# Mutating an antibody Fv against a Streptomyces DUF6233 protein

The target was a DUF6233 domain-containing protein from Streptomyces, possibly one domain of it: MSESGGISDLDKNRALADWLEWQLHRTRNRIRELEVEERQEQRAHERGQAEQSWKIQPNLSRDTAMLHRGGCSLSPQLGFINREEAIIALNEPDIEACRICHPEKGLRAA

The starting Fv, with heavy (H:) and light (L:) chains each numbered sequentially and target residues left unprefixed, was: VH: QVQLKESGPGLVAPSQSLSITCTVSGFHLMFGAIHWVRQPPGKGLEWLGVIHLNGIEQYNSALMSRVSISKDNSKSQVFLKMKSLQTDDTAMYYCARYIRNPKVKGEESLYWGQGTSVTVSS VL: QAVVTQESALTTSPGETVTLTCRSSTGAVTKDSDANWVQEKPDHLFTGLIGGTSNRFPGVPARFSGSLIGDKAALTITGAQTEDEAIYFCALRYNGPWVFGGGTKLTVL

This is the structural model for those sequences.
């Protein structure tokens, strides 16, 4: 499907496809930029909240759990508890304190 | 001391739903996992599921479409619910707390409830 | 779906040593399987014996011991007594969920 001396319908559709690919690439790059920005904003919010709380990370394969400071990077950003709950957790036999973030320091029973 | 006590309906008609309550004491339910187990008459034990301290649930894959576990930490109660009952769901039903102390090597405990009988019959 | 297999019945005599085994259909039993042993006596009297493969629960007589033997979990009763006549269940953990074996009826003559 080719023509001498002119631009064929095949060539026109190839040029359109190239332009659409270029536009798609631009849009995907913009989406990646926006996703990075959104993750950074979410992390900043979670960090501010986490510095004022504690987390319980269960080990679902063993029926145990680990207590972390709210800002500890070793555990997910879920299972947040307040100071009173953290004190109770430290007294439970199947909960241990994270050896990296040391959540027990500053948690004294009244 | 850890104690668990089941309370259920006793007799249930086929196709209806079952609700059993496990009332616990001697530990803070917010920080304890509770397992459910049953034993049909003349048969062995069948693990039904667990609710973990943070509320995450795991179930026996053969029953998970019909079984749900929930809890109320403030009332120290764990609930087992099972729908679409049939006569082969007749069993003793137990809740249990399994404790593993990661701070002391080899320190483990297992506490069973007394069980509650459920009969599914017309 | 995992199947946990135990001997259906074993017979021993007072003073003898008997070993019950617990096998997984999915492969070797390991420490991560958290093998548990539970005793059933009449009328639905359940007593936990062993957790974490080898850890006796408080109050369990020292004649009960748990181990791994080859690819299986094992419950050994050293010096069986007549009151040990019971049904013994093992349970294995599969990265969270548990599966019970069918139980071993131990007769002590």
């Amino acid at each position: 499907m080719s023509e001498s001396g002119g631009i064929s319908d095949l060539d026109k559709n190839r040029a359109l496809a190239d332009w659409l690919e270029w536009q798609l690439h631009r849009t995907r790059n913009r989406i990646r930029e926006l996703e990075v920005e959104e993750r950074q904003e979410q992390r900043a919010h979670e960090r501010g909240q986490a510095e004022q709380s504690w987390k319980i990370q269960p080990n679902l394969s063993r029926d145990t759990a680990m207590l972390h400071r709210g800002g500890c990077s070793l555990s997910p950003q879920l299972g947040f508890i307040n100071r009173e709950e953290a004190i109770i957790a430290l007294n439970e036999p199947d909960i241990e304190a994270c050896r990296i973030c040391h959540p027990e320091k500053g948690l004294r029973a009244a | 001391q850890v104690q668990l006590k089941e309370s259920g309906p006793g007799l249930v008609a086929p196709s209806q739903s079952l609700s059993i309550t496990c009332t616990v004491s001697g530990f803070h339910l917010m920080f304890g996992a509770i397992h459910w187990v049953r034993q049909p008459p003349g048969k062995g034990l069948e693990w039904l599921g667990v609710i973990h301290l943070n509320g995450i649930e795991q179930y026996n894959s053969a029953l998970m479409s019909r079984v749900s576990i929930s809890k109320d930490n403030s009332k120290s109660q764990v609930f087992l619910k099972m729908k679409s009952l049939q006569t082969d769901d007749t069993a003793m039903y137990y809740c249990a707390r399994y404790i593993r102390n990661p701070k002391v090597k080899g320190e483990e405990s297992l506490y069973w409830g007394q069980g509650t009988s459920v009969t599914v019959s017309s | 779906q995992a199947v946990v297999t135990q001997e259906s019945a074993l017979t021993t005599s007072p003073g003898e040593t008997v070993t019950l085994t617990c096998r997984s259909s999915t492969g070797a039993v390991t420490k991560d399987s958290d093998a548990n042993w539970v005793q059933e006596k009449p009328d639905h009297l359940f007593t936990g014996l062993i957790g974490g493969t080898s850890n006796r629960f408080p109050g369990v007589p020292a004649r009960f011991s748990g181990s791994l033997i080859g690819d299986k979990a094992a419950l050994t009763i050293t010096g069986a007594q007549t009151e040990d006549e019971a049904i013994y269940f093992c349970a294995l953990r599969y990265n969270g969920p548990w599966v019970f074996g069918g139980g071993t009826k131990l007769t002590v003559l």

All structures and outcomes here are computed predictions, plausible but unconfirmed by experiment.

Trial 1. L:D34E and L:N95G together left predicted affinity about where it was. L:D34, in CDR-L1, only grazed the target loop residues S61 and R62, and the longer glutamate did the same. In CDR-L3, position L:95 stayed in faint contact with S61 even without a side chain. H:A33 settled against D63, to no evident benefit. The starting design remained the parent.

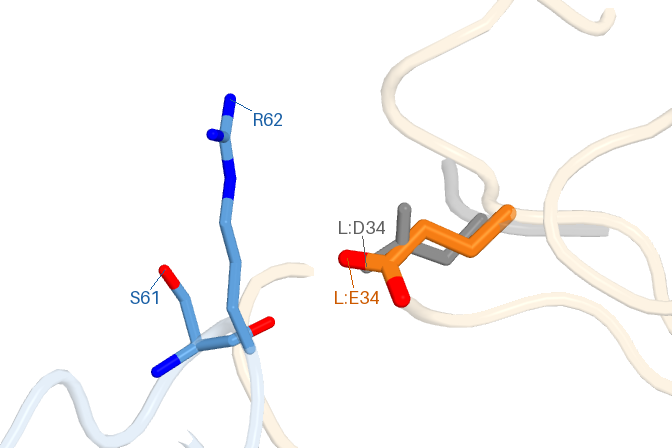
L:D34E near target S61 and R62, with the old side chain in gray, the new one in orange and target residues in blue. Dashes in these pictures mark polar contacts in a single prediction; only those that persist from model to model count as bonds in the text.

Trial 2. The pair H:F31W and L:R93Y was predicted to impair binding severely. H:F31, in CDR-H1, had lain against a largely hydrophobic patch made of I56, I81, E85, I88, A89, E92 and I95. L:R93, in CDR-L3, had rested on S61 and R62, hydrogen-bonded to the S61 backbone and formed a salt bridge with D63. The mutant could not be placed reliably on the target. Tryptophan may have been too bulky, and tyrosine could not supply arginine's charge, but either could have been responsible. Both were discarded.

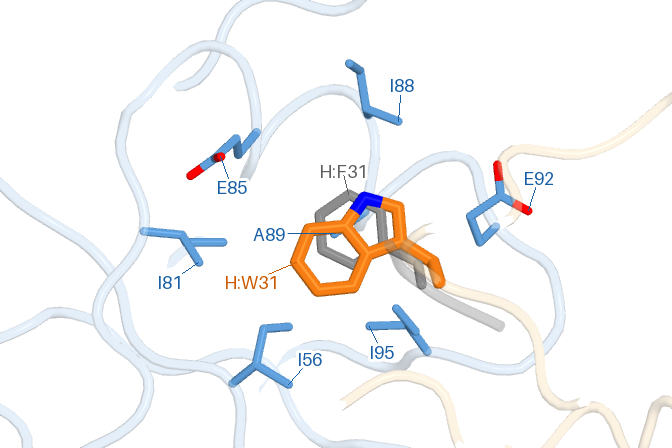
H:F31W with target I56, I81, E85, I88, A89, E92 and I95.

Trial 3. With H:K103I and L:G96F, predicted affinity fell sharply, and the parent was kept. H:K103, in CDR-H3, had hydrogen-bonded to the backbone of E92, P93 and I95 while lying against E96. Lysine's amino group suits such a cluster of carbonyl oxygens, whereas an isoleucine side chain offers no donor. L:G96, in CDR-L3, had sat just at the edge of L60 and S61, where a phenyl ring might not fit. No dependable bound structure emerged to distinguish these explanations.

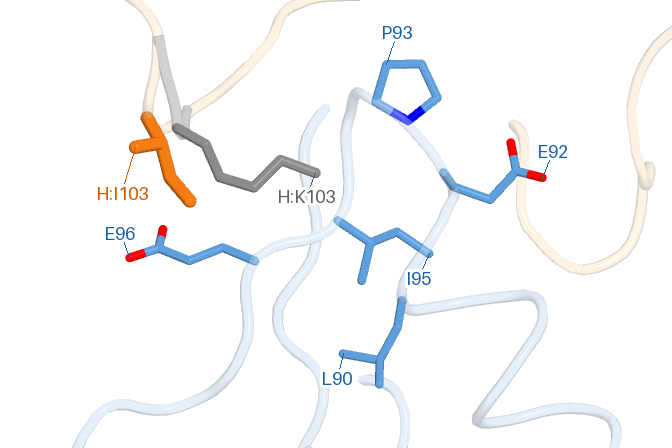
H:K103I with target L90, E92, P93, I95 and E96.

Trial 4. Combining H:Y98F with L:D34G was expected to hurt binding badly. H:Y98, in CDR-H3, had only brushed D63, and L:D34 was similarly peripheral, so the old contacts did not explain a change this large. The mutant's position on the target was too uncertain to interpret. Losing the tyrosine hydroxyl or loosening CDR-L1 with glycine may have disturbed the antibody's own loops. Neither mutation was retained.

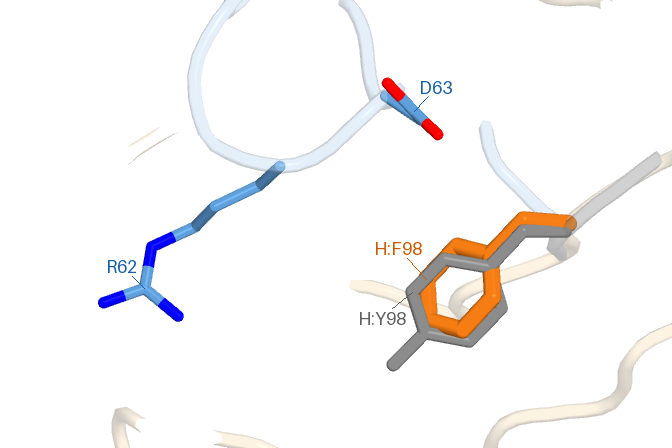
H:Y98F with target R62 and D63.

Trial 5. L:N95D made no appreciable difference to predicted affinity. Aspartate, like asparagine, made only glancing contact with S61, which suggested that this position was indifferent to a negative charge. Elsewhere, H:R100 gained a hydrogen bond to the R62 backbone, but the parent stood.

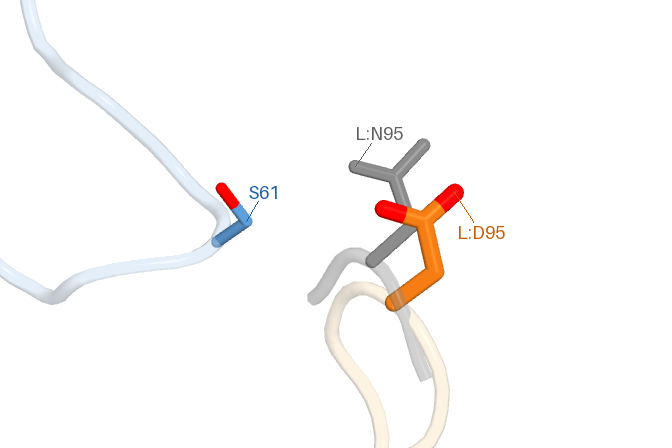
L:N95D beside target S61.

Trial 6. H:A33G was predicted to impair binding. This CDR-H1 alanine had made slight contact with D63, and glycine made no consistent contact at all. The effect spread further, as H:H35 lost its hydrogen bond to D63 and H:L53 came away from P58. The methyl group, or alanine's stiffer backbone, probably helped position these neighbors. Alanine was kept.

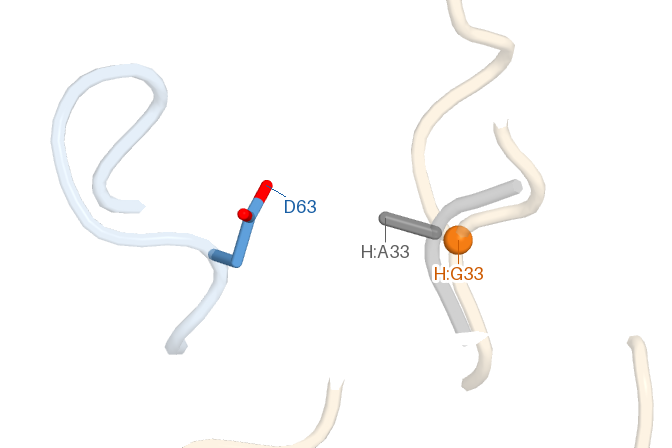
H:A33G beside target D63.

Trial 7. Predicted affinity increased with H:R100Y and H:P102V, both in CDR-H3. H:R100 had placed a positive charge near the target's R62, while the neutral tyrosine lay against T64. Valine kept proline's contacts with T64, D94 and E96, added I95, and formed a backbone-to-backbone hydrogen bond with P93. Proline has no backbone NH to donate, so that bond was a plausible source of the gain, although neither mutation was tested alone. H:K103 exchanged its bond to the P93 backbone for one to L90 and left E96. H:A33 also closed on D63, and L:N95 hydrogen-bonded to S61. This design became the parent.

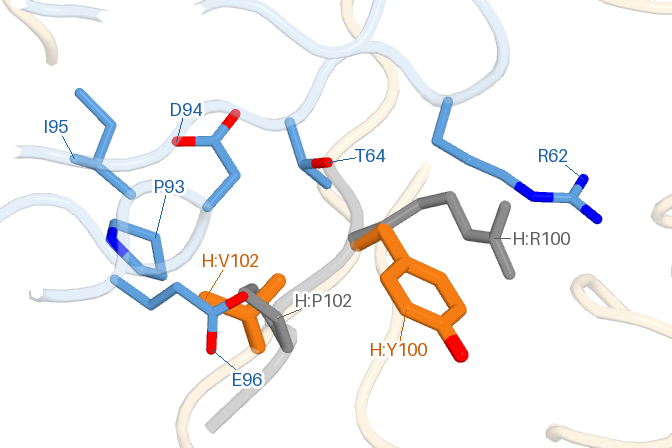
H:P102V and H:R100Y with target R62, T64, P93, D94, I95 and E96.

Trial 8. H:Y100N was expected to neither help nor hurt. The small polar asparagine rested against T64 just as tyrosine had, so the aromatic ring appeared dispensable. The parent kept its tyrosine.

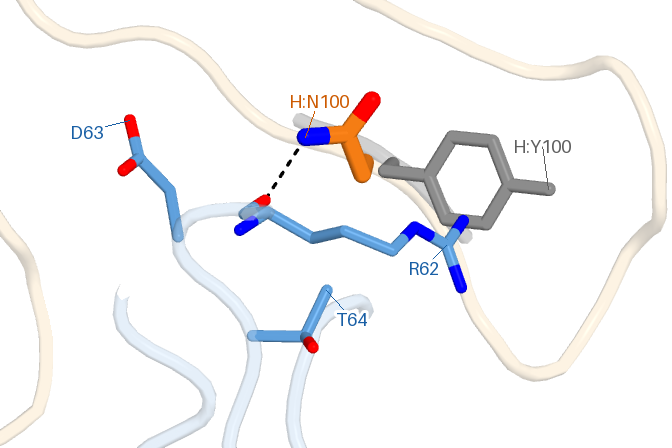
H:Y100N with target R62, D63 and T64.

Trial 9. Predicted affinity was essentially unchanged by H:F31L. Leucine no longer reached I81 or E85, but it still covered I56, I88, A89, E92 and I95. H:H52 gained contact with P58 as H:A33 drew back from D63. A smaller aliphatic side chain seemed sufficient for this hydrophobic patch, though the mutation was not adopted on this result.

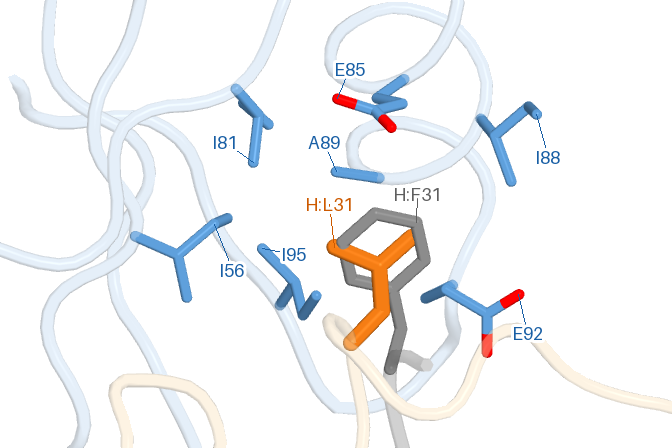
H:F31L with target I56, I81, E85, I88, A89, E92 and I95.

Trial 10. L:N95H had little effect on predicted binding. Histidine gave up asparagine's hydrogen bond to S61 and merely skimmed L60 and S61, while H:I99 lost contact with D94. As with glycine and aspartate earlier, the side chain here seemed to matter little. The parent did not change.

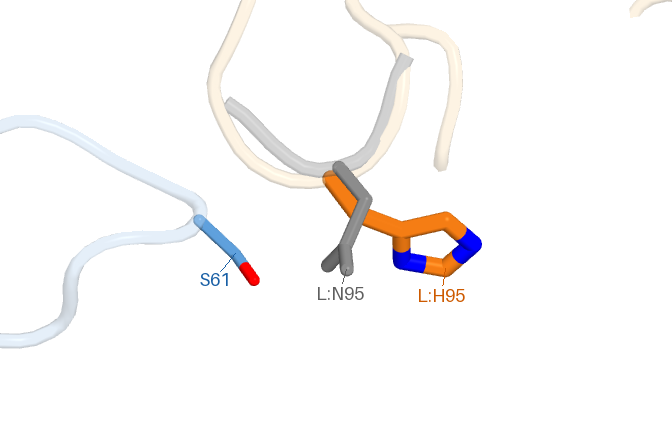
L:N95H beside target S61.

Trial 11. H:F31L together with H:Y100I was predicted to improve binding. Leucine made the same contacts as in trial 9, and isoleucine took tyrosine's place against T64. In CDR-H2, H:H52 gained P58 and H:I56 reached the target's L78, while H:A33 left D63. Since H:F31L alone had been neutral on this parent, the gain pointed to H:Y100I or to the combination. A compact, branched side chain may have fitted better against the T64 methyl group, but the contacts did not establish this. Both mutations were carried forward.

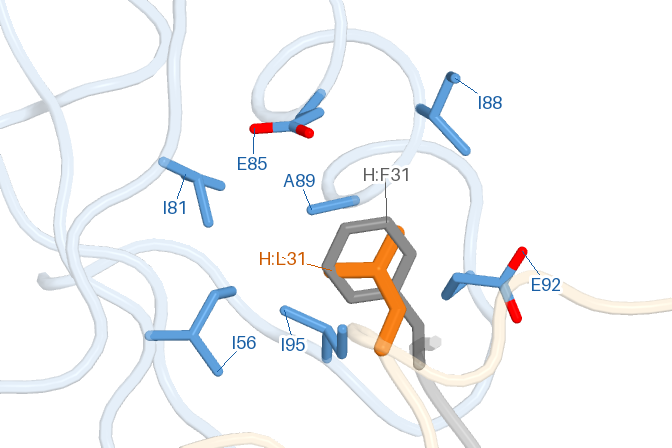
H:F31L with target I56, I81, E85, I88, A89, E92 and I95.

Trial 12. With L:D34N, predicted affinity held steady. Aspartate had been only marginally in touch with R62, and asparagine had no lasting contact, so the negative charge apparently contributed little. L:R93 gained a hydrogen bond to the L60 backbone as H:Q58 lost one, and H:Y98 moved off D63. The mutation was not kept.

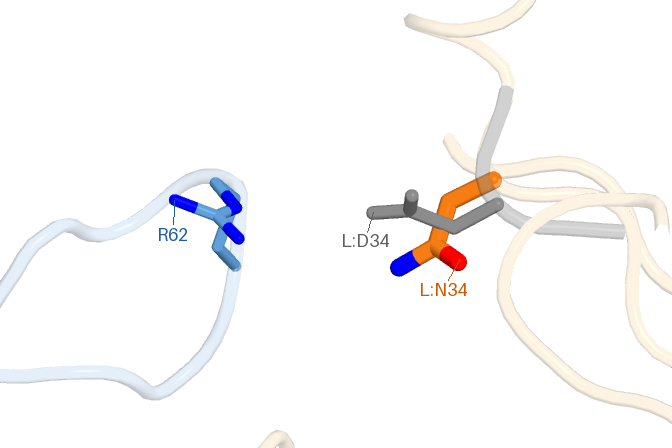
L:D34N near target R62.

Trial 13. H:L53M, in CDR-H2, was expected to help binding. Methionine touched the same target residues as leucine, namely I56, A65 and I95, which formed a hydrophobic surface on the target's strands. Its flexible, unbranched side chain may have followed that surface more closely. The only added contact was elsewhere, between H:H35 and D63. This single mutation gave the next parent.

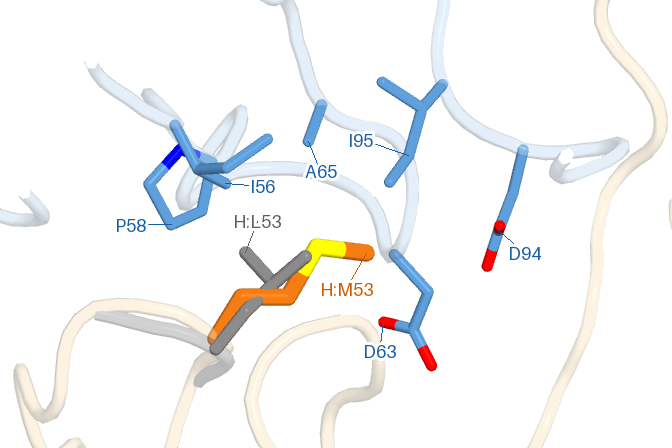
H:L53M with target I56, P58, D63, A65, D94 and I95.

Trial 14. H:I100R and L:G96A produced no clear shift in predicted affinity. Arginine kept the T64 contact, lay along R62 and hydrogen-bonded to its backbone, perhaps offsetting the repulsion between their charges. This cautioned against crediting the gain in trial 7 to charge removal alone. Alanine stayed at the fringe of L60 and lost glycine's faint contact with S61. L:R93 again replaced H:Q58 at the L60 backbone, H:L31 left E92, and H:H35 sat less closely against D63. The parent was retained.

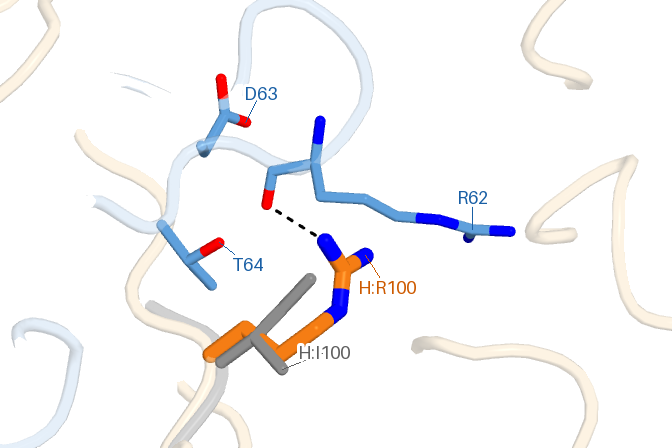
H:I100R with target R62, D63 and T64.

Trial 15. The mutations H:H52S and H:N101E brought a large decrease in predicted affinity. H:H52, in CDR-H2, had spanned P58 and L60, but serine reached only P58. At H:101, in CDR-H3, glutamate still contacted P93, yet it brought a negative charge toward the acidic E92 and D94. H:R97 gained a salt bridge with E92, while H:I56 lost L78, H:Q58 lost its bond to the L60 backbone and H:Y98 lost D63. Uncovering L60, adding the charge, or both could have been the cause. Neither mutation was carried forward.

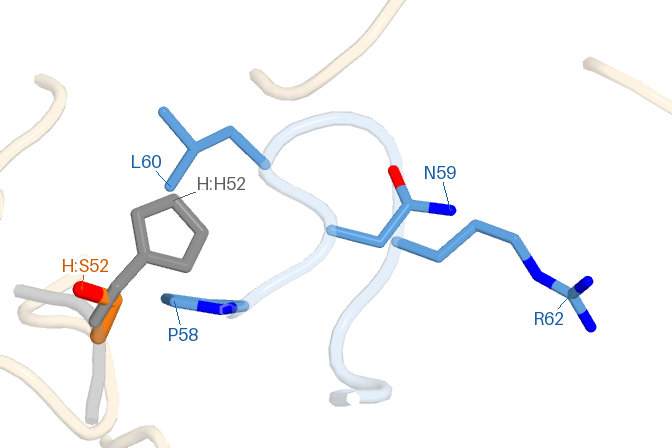
H:H52S with target P58, N59, L60 and R62.

Trial 16. H:R97Q with H:Y98N, at the base of CDR-H3, was predicted to weaken binding greatly. H:R97 had formed a salt bridge with D94, and the shorter, neutral glutamine made no stable target contact. The ring of H:Y98 had rested on D63, which asparagine scarcely reached, and H:Q58 lost its bond to the L60 backbone. The missing salt bridge was a likely contributor, but both pairs that altered H:Y98 fared poorly, so the blame could not be divided. The parent stayed.

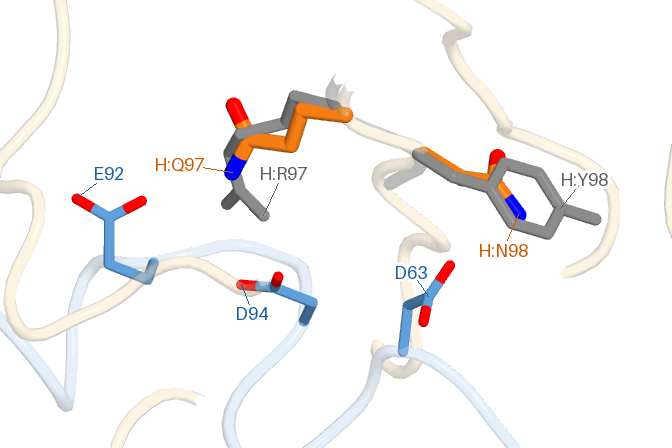
H:Y98N and H:R97Q with target D63, E92 and D94.

The best design was the one from trial 13. It carried H:F31L, H:L53M, H:R100I and H:P102V with an unchanged light chain, had a confidently modelled interface, and was predicted to bind far better than the start. Its sequence was: VH: QVQLKESGPGLVAPSQSLSITCTVSGFHLMLGAIHWVRQPPGKGLEWLGVIHMNGIEQYNSALMSRVSISKDNSKSQVFLKMKSLQTDDTAMYYCARYIINVKVKGEESLYWGQGTSVTVSS VL: QAVVTQESALTTSPGETVTLTCRSSTGAVTKDSDANWVQEKPDHLFTGLIGGTSNRFPGVPARFSGSLIGDKAALTITGAQTEDEAIYFCALRYNGPWVFGGGTKLTVL

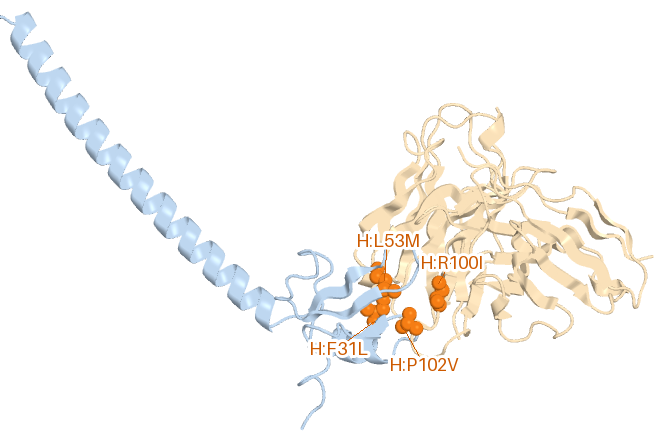
The whole final complex, with the target in pale blue, the binder in pale orange and side chains that differ from the start as orange spheres.

Overall, the predictions favored a binder that met three features of this target. The hydrophobic surface of I56, A65, I88, A89 and I95 suited medium-sized nonpolar side chains, with leucine or phenylalanine at H:31 and methionine at H:53. The stretch from L90 to E96 suited positive charges and hydrogen-bond donors: H:R97 for D94, H:K103 for the backbone carbonyls, and the backbone of H:V102 for P93. The segment from P58 to T64 was held by H:H52 over P58 and L60, by H:H35, H:Y98 and L:R93 around D63, and by H:100 against T64, where isoleucine appeared in the best design but other side chains were tolerated.

The predictions also favored keeping alanine over glycine at H:33, while L:95 and conservative changes at L:34 offered freedom but no gain. On the weaker evidence of paired mutations, they argued against removing the positive charges at H:97, H:103 and L:93, altering H:Y98, shrinking H:H52, placing an acid at H:101 or glycine at L:34, and introducing tryptophan at H:31 or phenylalanine at L:96.